# A minibinder against excinuclease ABC subunit A

The target was excinuclease ABC subunit A from Caulobacteraceae, possibly a single domain of it: MPLALIVALAPSVSTTALAAGRDDRINFPVADVLNNPEFKDKLPAGVRFYFGSQKGRVSKTLGETHTNKKTNAFKKSDKTACEWAMLSALIAIGEDARSRGGNAVVGIKSNYKGDETVSNDTYVCGAGGIMAGVALKGTVAVVR

The starting binder had 64 residues: MSSFDDFDDFDELYRLLEEAYASGNPAFLRRVIALIDFEGENDPENEEFYADAAAIFEERLREL

Backbone model:
Amino acid sequence: MPLALIVALAPSVSTTALAAGRDDRINFPVADVLNNPEFKDKLPAGVRFYFGSQKGRVSKTLGETHTNKKTNAFKKSDKTACEWAMLSALIAIGEDARSRGGNAVVGIKSNYKGDETVSNDTYVCGAGGIMAGVALKGTVAVVR
Amino acid sequence: MSSFDDFDDFDELYRLLEEAYASGNPAFLRRVIALIDFEGENDPENEEFYADAAAIFEERLREL
Repeated sequence: MPLALIVALAPSVSTTALAAGRDDRINFPVADVLNNPEFKDKLPAGVRFYFGSQKGRVSKTLGETHTNKKTNAFKKSDKTACEWAMLSALIAIGEDARSRGGNAVVGIKSNYKGDETVSNDTYVCGAGGIMAGVALKGTVAVVR
Repeated sequence: MSSFDDFDDFDELYRLLEEAYASGNPAFLRRVIALIDFEGENDPENEEFYADAAAIFEERLREL
């Protein structure tokens, strides 16, 4: 069974507070991660990322890829935490693509908490005070 | 697809981490550290996050 039952048995604090931890869904520009000079050497070499309806010249597909990345948001701005979470997610799907002989991930969409959001130029990040998260899914492909 | 169960997962971790940290209650903090360790075992792709979170809570305990 899910661990939610253990969490639900937390002391009366959760009952009396009624305050929820923050998990704001924010749309941030993909370009702020892909074009960030600080991240350039961290992104998987030789892998291209195509979001939403962006077209690559696909010669074949090699299956689906997905990831759900969490990052430390403690004492960080939402934008900073989310960009690191997005970078981690791109590395994960990009390395998966390379491991299967692909050079691209196409049809990338956000899948945060199972909610698919399709955008050519933004991603969804869930931002909180201690945790931020990005979930992506897409298709591994060979493009020319 | 968003479904009814996704809301439960969503609220549990974000809420619990922040509530416990703010509470300053040592027993609550220890329970959350144990939960962080357990969740990390079930979510290995995020091992680094769980290690960082546990360290944040252990430091909070030392301050009390």

The site combined the target's Thr67–Asn72 strand and nearby Phe74 with its Gly126–Gly133 segment and Gly21–Asp23 loop. Binder helix 1 lay against the latter two, while helix 3 and the preceding loop followed the strand.

All structures were computer models, and every effect on binding was predicted from them rather than measured. Each variant was made from, and compared with, the best design so far, called the parent.

## Helices 1 and 3 over the target's strands and loops

R15F+F49V came out behind in the prediction. In helix 1, Phe15 packed on target Gly21, which Arg15 had only grazed. In helix 3, Val49 kept Phe49's contacts with target Lys70, Thr71 and Met131 but fell short of Asn72. Binder Tyr21 also lost target Ile130, so reduced packing may have contributed.

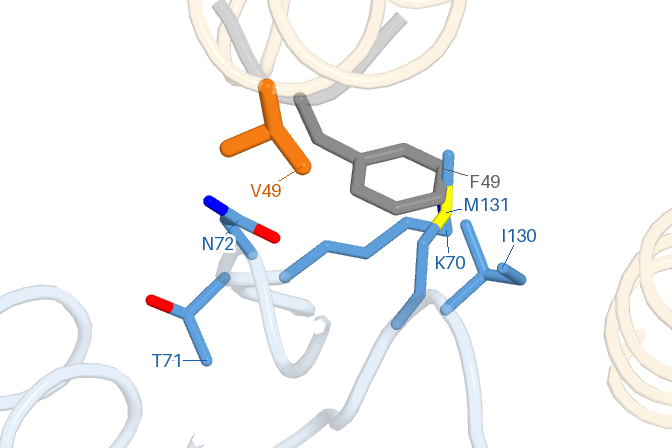
F49V near target Lys70, Thr71, Asn72 and Met131, with the old side chain gray, the new one orange and target residues blue. The close-ups each come from a single predicted structure, whose polar contacts are dashed; the description keeps to bonds found in a majority of the models.

E18Y+F28Y fell far behind in the prediction, with no reliable pose. Glu18 in helix 1 had hydrogen-bonded to the backbone of target Arg22 and Gly129, whereas Phe28 in helix 2 had no steady contact. A bulky ring may fit poorly between those loops, though either mutation could have been responsible.

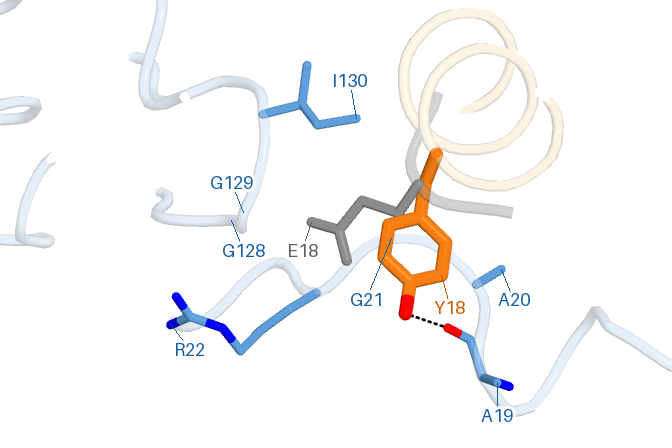
E18Y beside target Gly21, Arg22 and Gly129.

Y14F+F49T came out far ahead in the prediction and became the parent. In helix 1, Tyr14 had hydrogen-bonded to target Tyr112 and the backbone of Gly126 and Gly133. Phe14 gave up those bonds but packed across target Asp23, Lys70, Gly126 and Met131–Gly133. Thr49 still packed on target Lys70, Thr71 and Met131, and added a hydrogen bond to the Lys70 backbone. A nonpolar ring probably suits the glycine-rich surface, and a small hydroxyl the exposed strand, but their contributions were not separated.

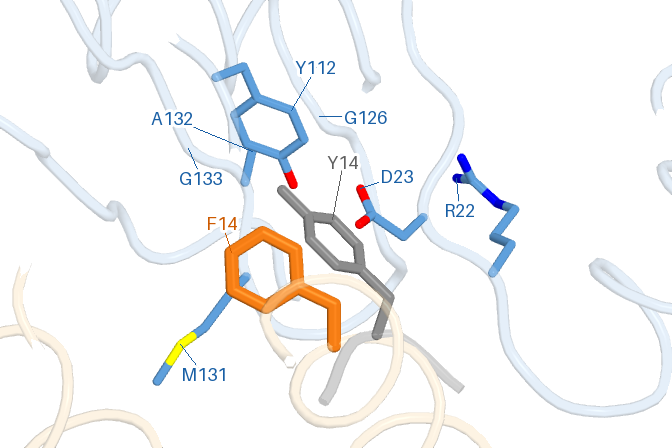
Y14F among target Asp23, Tyr112, Gly126 and Met131–Gly133.

With Y21M+T49S, the prediction put the variant behind. Met21 in helix 1 touched target Phe74 and Ile130, as tyrosine had. Ser49 kept the bond to the target's Lys70 backbone but lost threonine's packing, suggesting that the methyl group mattered alongside the hydroxyl.

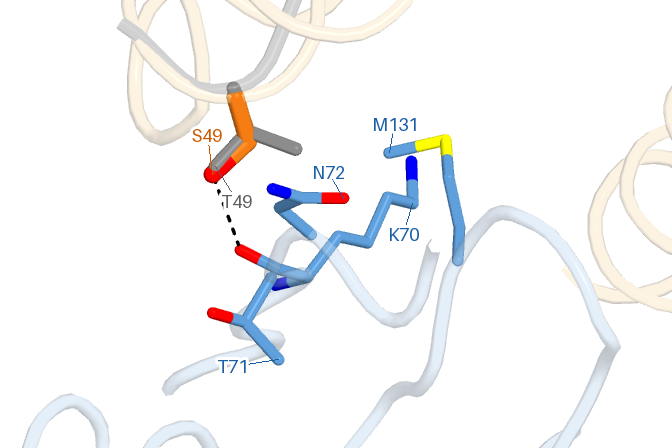
T49S beside target Lys70, Thr71 and Met131.

F14V+E45N also trailed the parent in the prediction. Val14 only brushed target Ala127, Gly128 and Met131, apparently too small to replace the ring. In the loop before helix 3, Asn45 kept a backbone bond to target Lys69 but lost glutamate's salt bridge to that lysine and its hydrogen bond to Thr67.

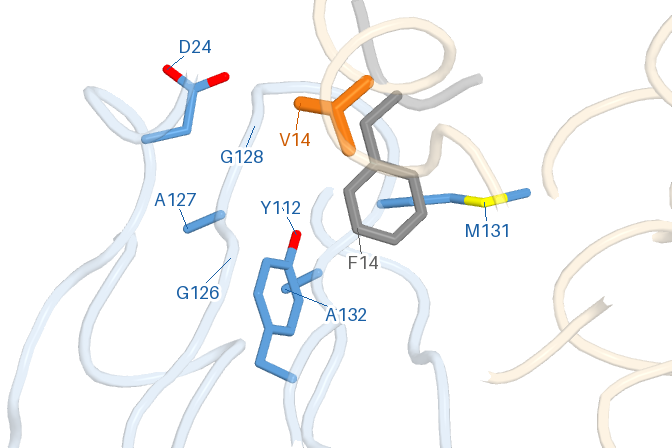
F14V near target Gly126, Ala127, Gly128 and Met131.

I56F+F57Y landed far behind in the prediction and had no dependable pose. In helix 3, Ile56 had rested on target Phe74 and Phe57 on target Ile130. Extra bulk or a new hydroxyl may have disrupted this hydrophobic patch.

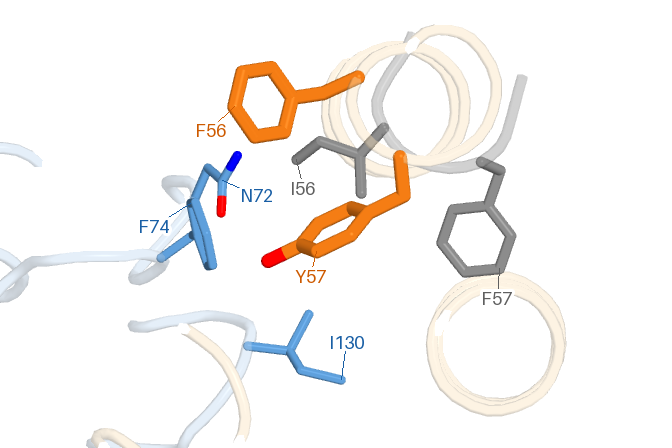
I56F+F57Y near target Asn72, Phe74 and Ile130.

## The flanks of the site

F7Q+E19L, both in helix 1, came out ahead in the prediction and was carried forward. Phe7 had made no steady contact, and Gln7 just reached target Lys113. Glu19 had packed on target Ala20, whereas Leu19 lay on Ala17, a reasonable nonpolar partner. The pose shifted: binder Phe10 lost its contacts, the backbone of binder Asp11 bonded to target Lys113, and binder Glu12 and Phe28 met target Leu18 and Val13, respectively. The gain may reflect this whole rearrangement.

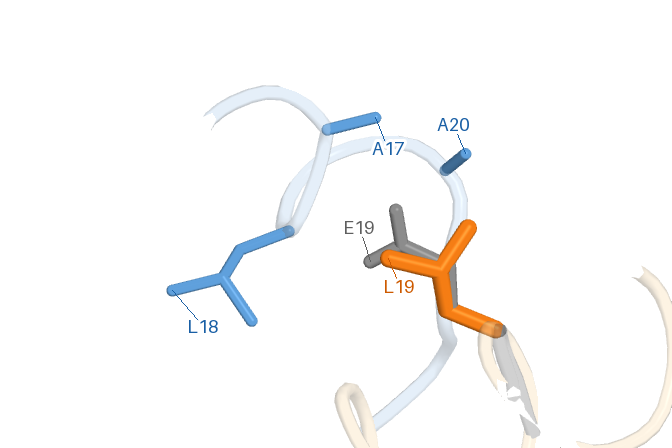
E19L near target Ala17, Leu18 and Ala20, with the old binder laid onto the new pose.

The prediction placed F10I+L17G, also in helix 1, far behind, in a different pose. Neither residue at position 10 held a steady contact. Leu17 had packed on target Ile130 and Met131, while Gly17 merely skimmed target Phe74. Glycine removes a hydrophobic side chain and tends to destabilize helices, making it the likelier cause.

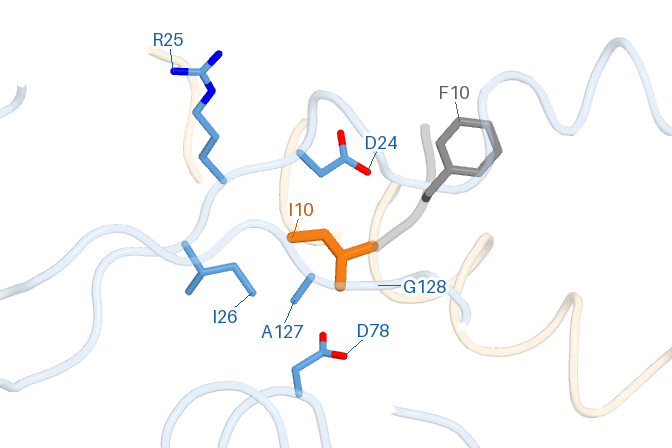
F10I near target Asp24, Arg25, Ala127 and Gly128, with the old binder laid onto the new pose.

F28I+R31W, in helix 2, came out about level in the prediction, so the parent stayed. Ile28 lost the ring's contact with target Val13, while Trp31 reached target Ala10 where arginine had no steady partner. One peripheral contact may have offset the other.

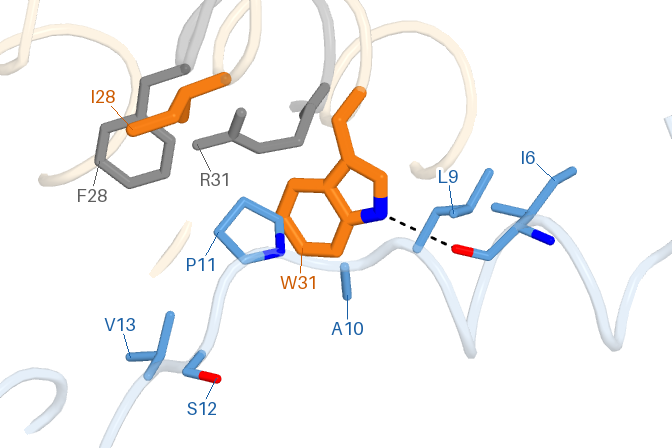
F28I+R31W near target Ala10 and Val13.

## The target's Gly21 loop, Lys70 strand and hydrophobic patches

R15D+T49V dropped far behind in the prediction. Arg15 in this parent packed on target Leu18, Gly21 and Asp23 and hydrogen-bonded to the Gly21 backbone; Asp15 held no steady contact. Val49 packed like threonine but lacked the hydroxyl for the target's Lys70 backbone. The pose shifted, and binder Asp11, Glu12 and Leu19 lost contacts too.

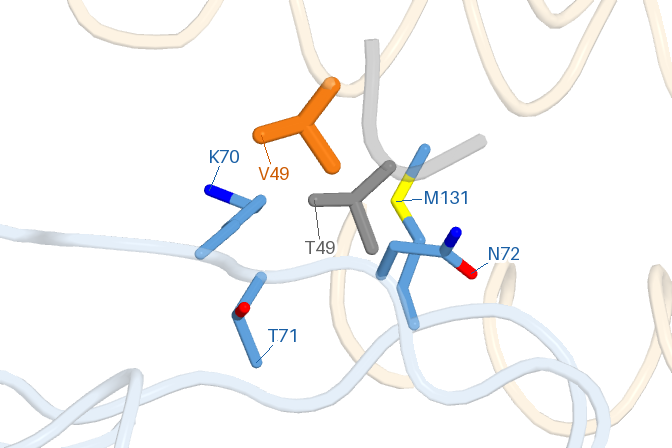
T49V beside target Lys70, Thr71 and Met131.

R15D+Y50W likewise came out far behind in the prediction, with a shifted pose. In helix 3, Trp50 kept tyrosine's packing on target Lys70 and Met131. Asp15 now packed on target Gly21 and Arg22 and bonded to the Arg22 and Asp23 backbone, but lost Leu18. Those bonds may not have compensated for shorter reach and a negative charge near target Asp23.

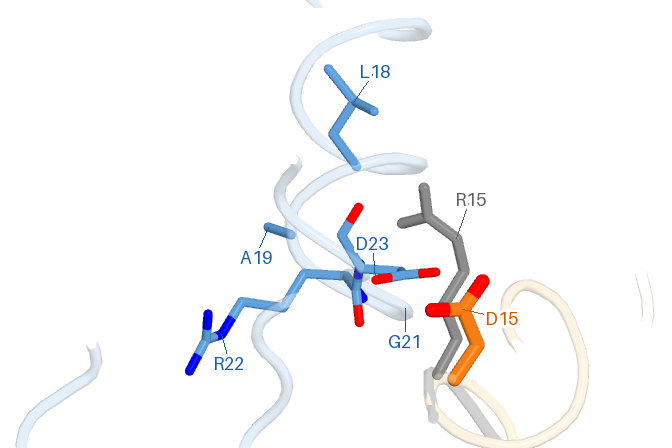
R15D beside target Leu18, Gly21, Arg22 and Asp23.

For L16M+D43G, the prediction was far behind the parent, and no credible pose emerged. Leu16 in helix 1 had packed on target Val13 and Leu18, and Asp43 in the loop had formed a salt bridge with target Lys70. Glycine cannot make that bridge, and both mutations add flexibility, which may have loosened the fit.

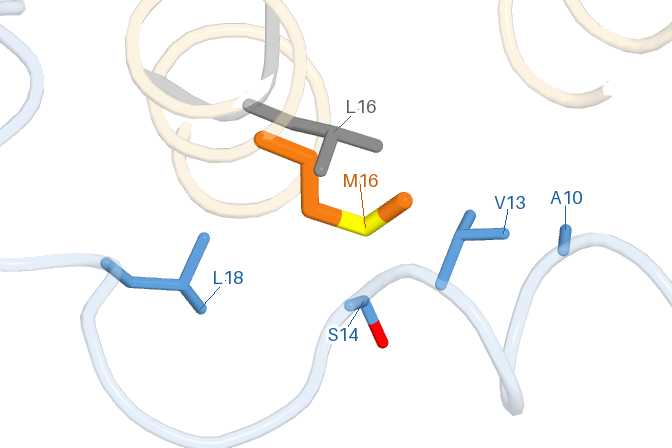
L16M near target Val13 and Leu18, with the variant laid onto the earlier design's pose.

T49I+F57V ended far behind in the prediction, again without a trustworthy pose. Isoleucine lacks the hydroxyl that Thr49 offered the target's Lys70 backbone, and valine has less reach than Phe57 toward target Ile130. Helix 3 may thus have lost two supports.

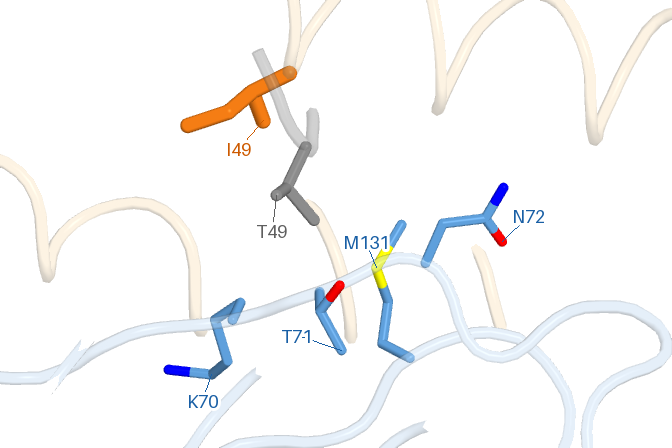
T49I beside target Lys70, Thr71, Asn72 and Met131.

F14Y+R15N came out far behind in the prediction. Of phenylalanine's target partners, Tyr14 retained only Met131 and Ala132, and it did not recover the starting design's hydrogen bonds. Asn15 traded arginine's contacts for a glancing touch on target Arg22. Since asparagine is neutral, charge alone seems unlikely to explain the trouble at position 15, though Tyr14 confounds the comparison.

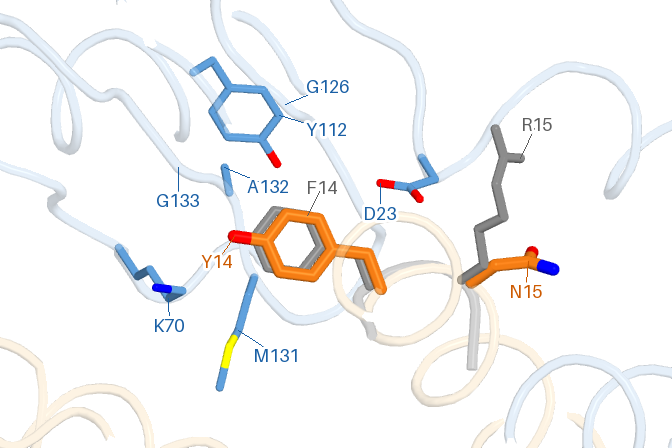
F14Y+R15N near target Asp23, Lys70, Gly126 and Met131, with the old binder laid onto the new pose.

R15F+E18N drew roughly level in the prediction and was not kept. Phe15 packed on target Met1, Gly21 and Arg22, and bonded to Arg22 backbone to backbone. Asn18 kept glutamate's bond to the target's Gly129 backbone but lost the one to Arg22. A large neutral side chain could apparently stand in for Arg15 here.

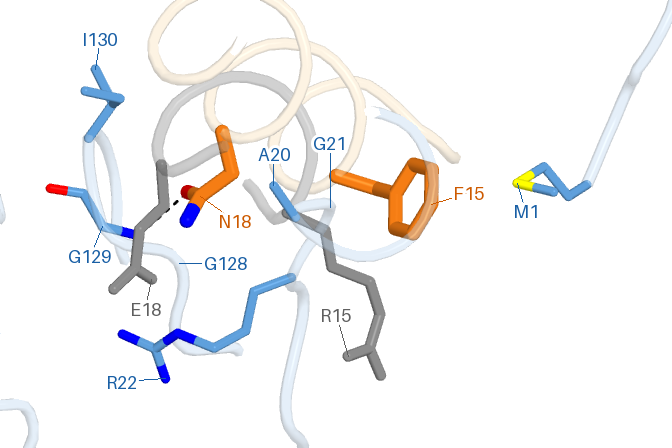
R15F+E18N near target Met1, Gly21, Arg22 and Gly129.

L16V+L17I finished far behind in the prediction and adopted a different pose. Val16 lost leucine's hold on target Val13 and Leu18. Ile17 kept target Ile130 but exchanged Met131 for Phe74 and Gly129. Both replacements branch close to the backbone, which may suit this helix and its packing less well than leucine.

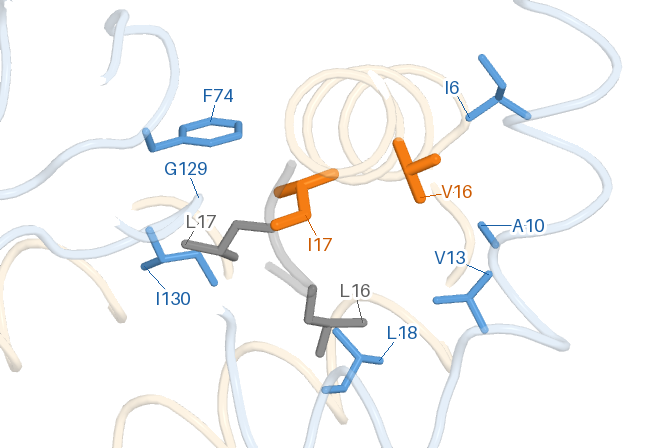
L16V+L17I near target Val13, Leu18, Phe74 and Ile130.

R15D+E18N came out far behind in the prediction, with no convincing pose. It replaced both side chains that had hydrogen-bonded to the target's Gly21–Arg22 backbone. Because R15F+E18N had held level and differed only at position 15, the gap between these two variants points to aspartate there.

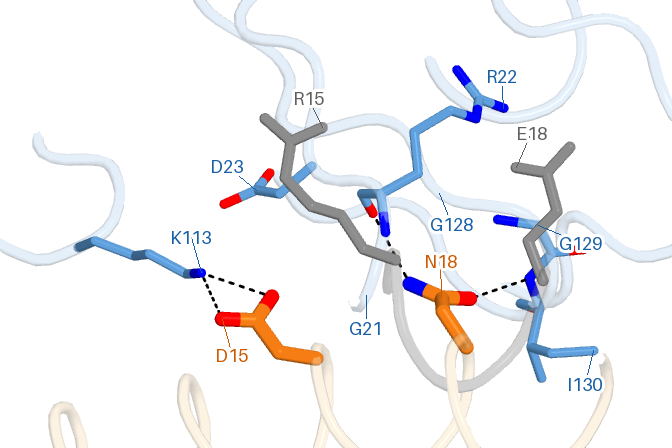
R15D+E18N near target Gly21, Arg22, Asp23 and Gly129.

## What the target wants from a binder

The best design carried F7Q+Y14F+E19L+F49T and came out far ahead of the start in the prediction, with a confidently modelled interface.

Its sequence was: MSSFDDQDDFDELFRLLELAYASGNPAFLRRVIALIDFEGENDPENEETYADAAAIFEERLREL

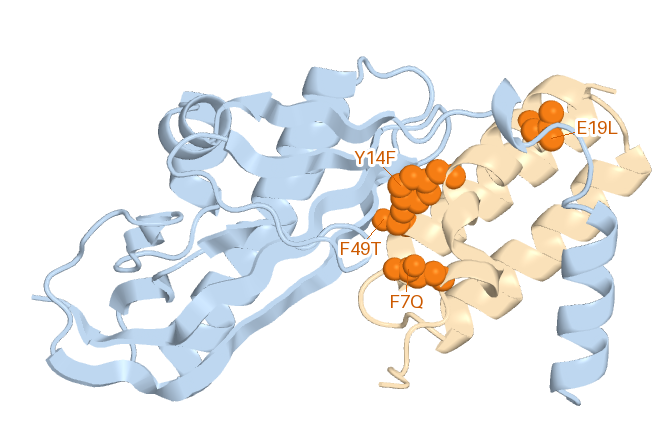
The final complex, with the target pale blue, the binder pale orange and side chains that differ from the start as orange spheres.

Because mutations came in pairs, most single-position preferences remain inferences. On helix 1, the predictions favor phenylalanine at 14 against the target's Gly126–Gly133 segment, leucine at 16 for target Val13 and Leu18, and leucine at 17 for target Ile130 and Met131. Position 15 appears to need a large side chain, arginine or perhaps phenylalanine, against the target's Gly21 loop. Position 18 suits a hydrogen-bonding partner for the target's Gly129 backbone, such as glutamate, and position 19 a nonpolar one for target Ala17.

Along the target's strand, they favor acidic binder residues at 43 and 45 near Lys70 and Thr67, and threonine at 49, which both packs and bonds to the backbone. Binder Tyr21, Ile56 and Phe57 are worth keeping over target Phe74 and Ile130.

The predictions argue against aspartate or asparagine at binder position 15, valine or tyrosine at 14, glycine or early branching in the Leu16–Leu17 pair, tyrosine at 18, and replacing Thr49 with a side chain that only packs or only hydrogen-bonds.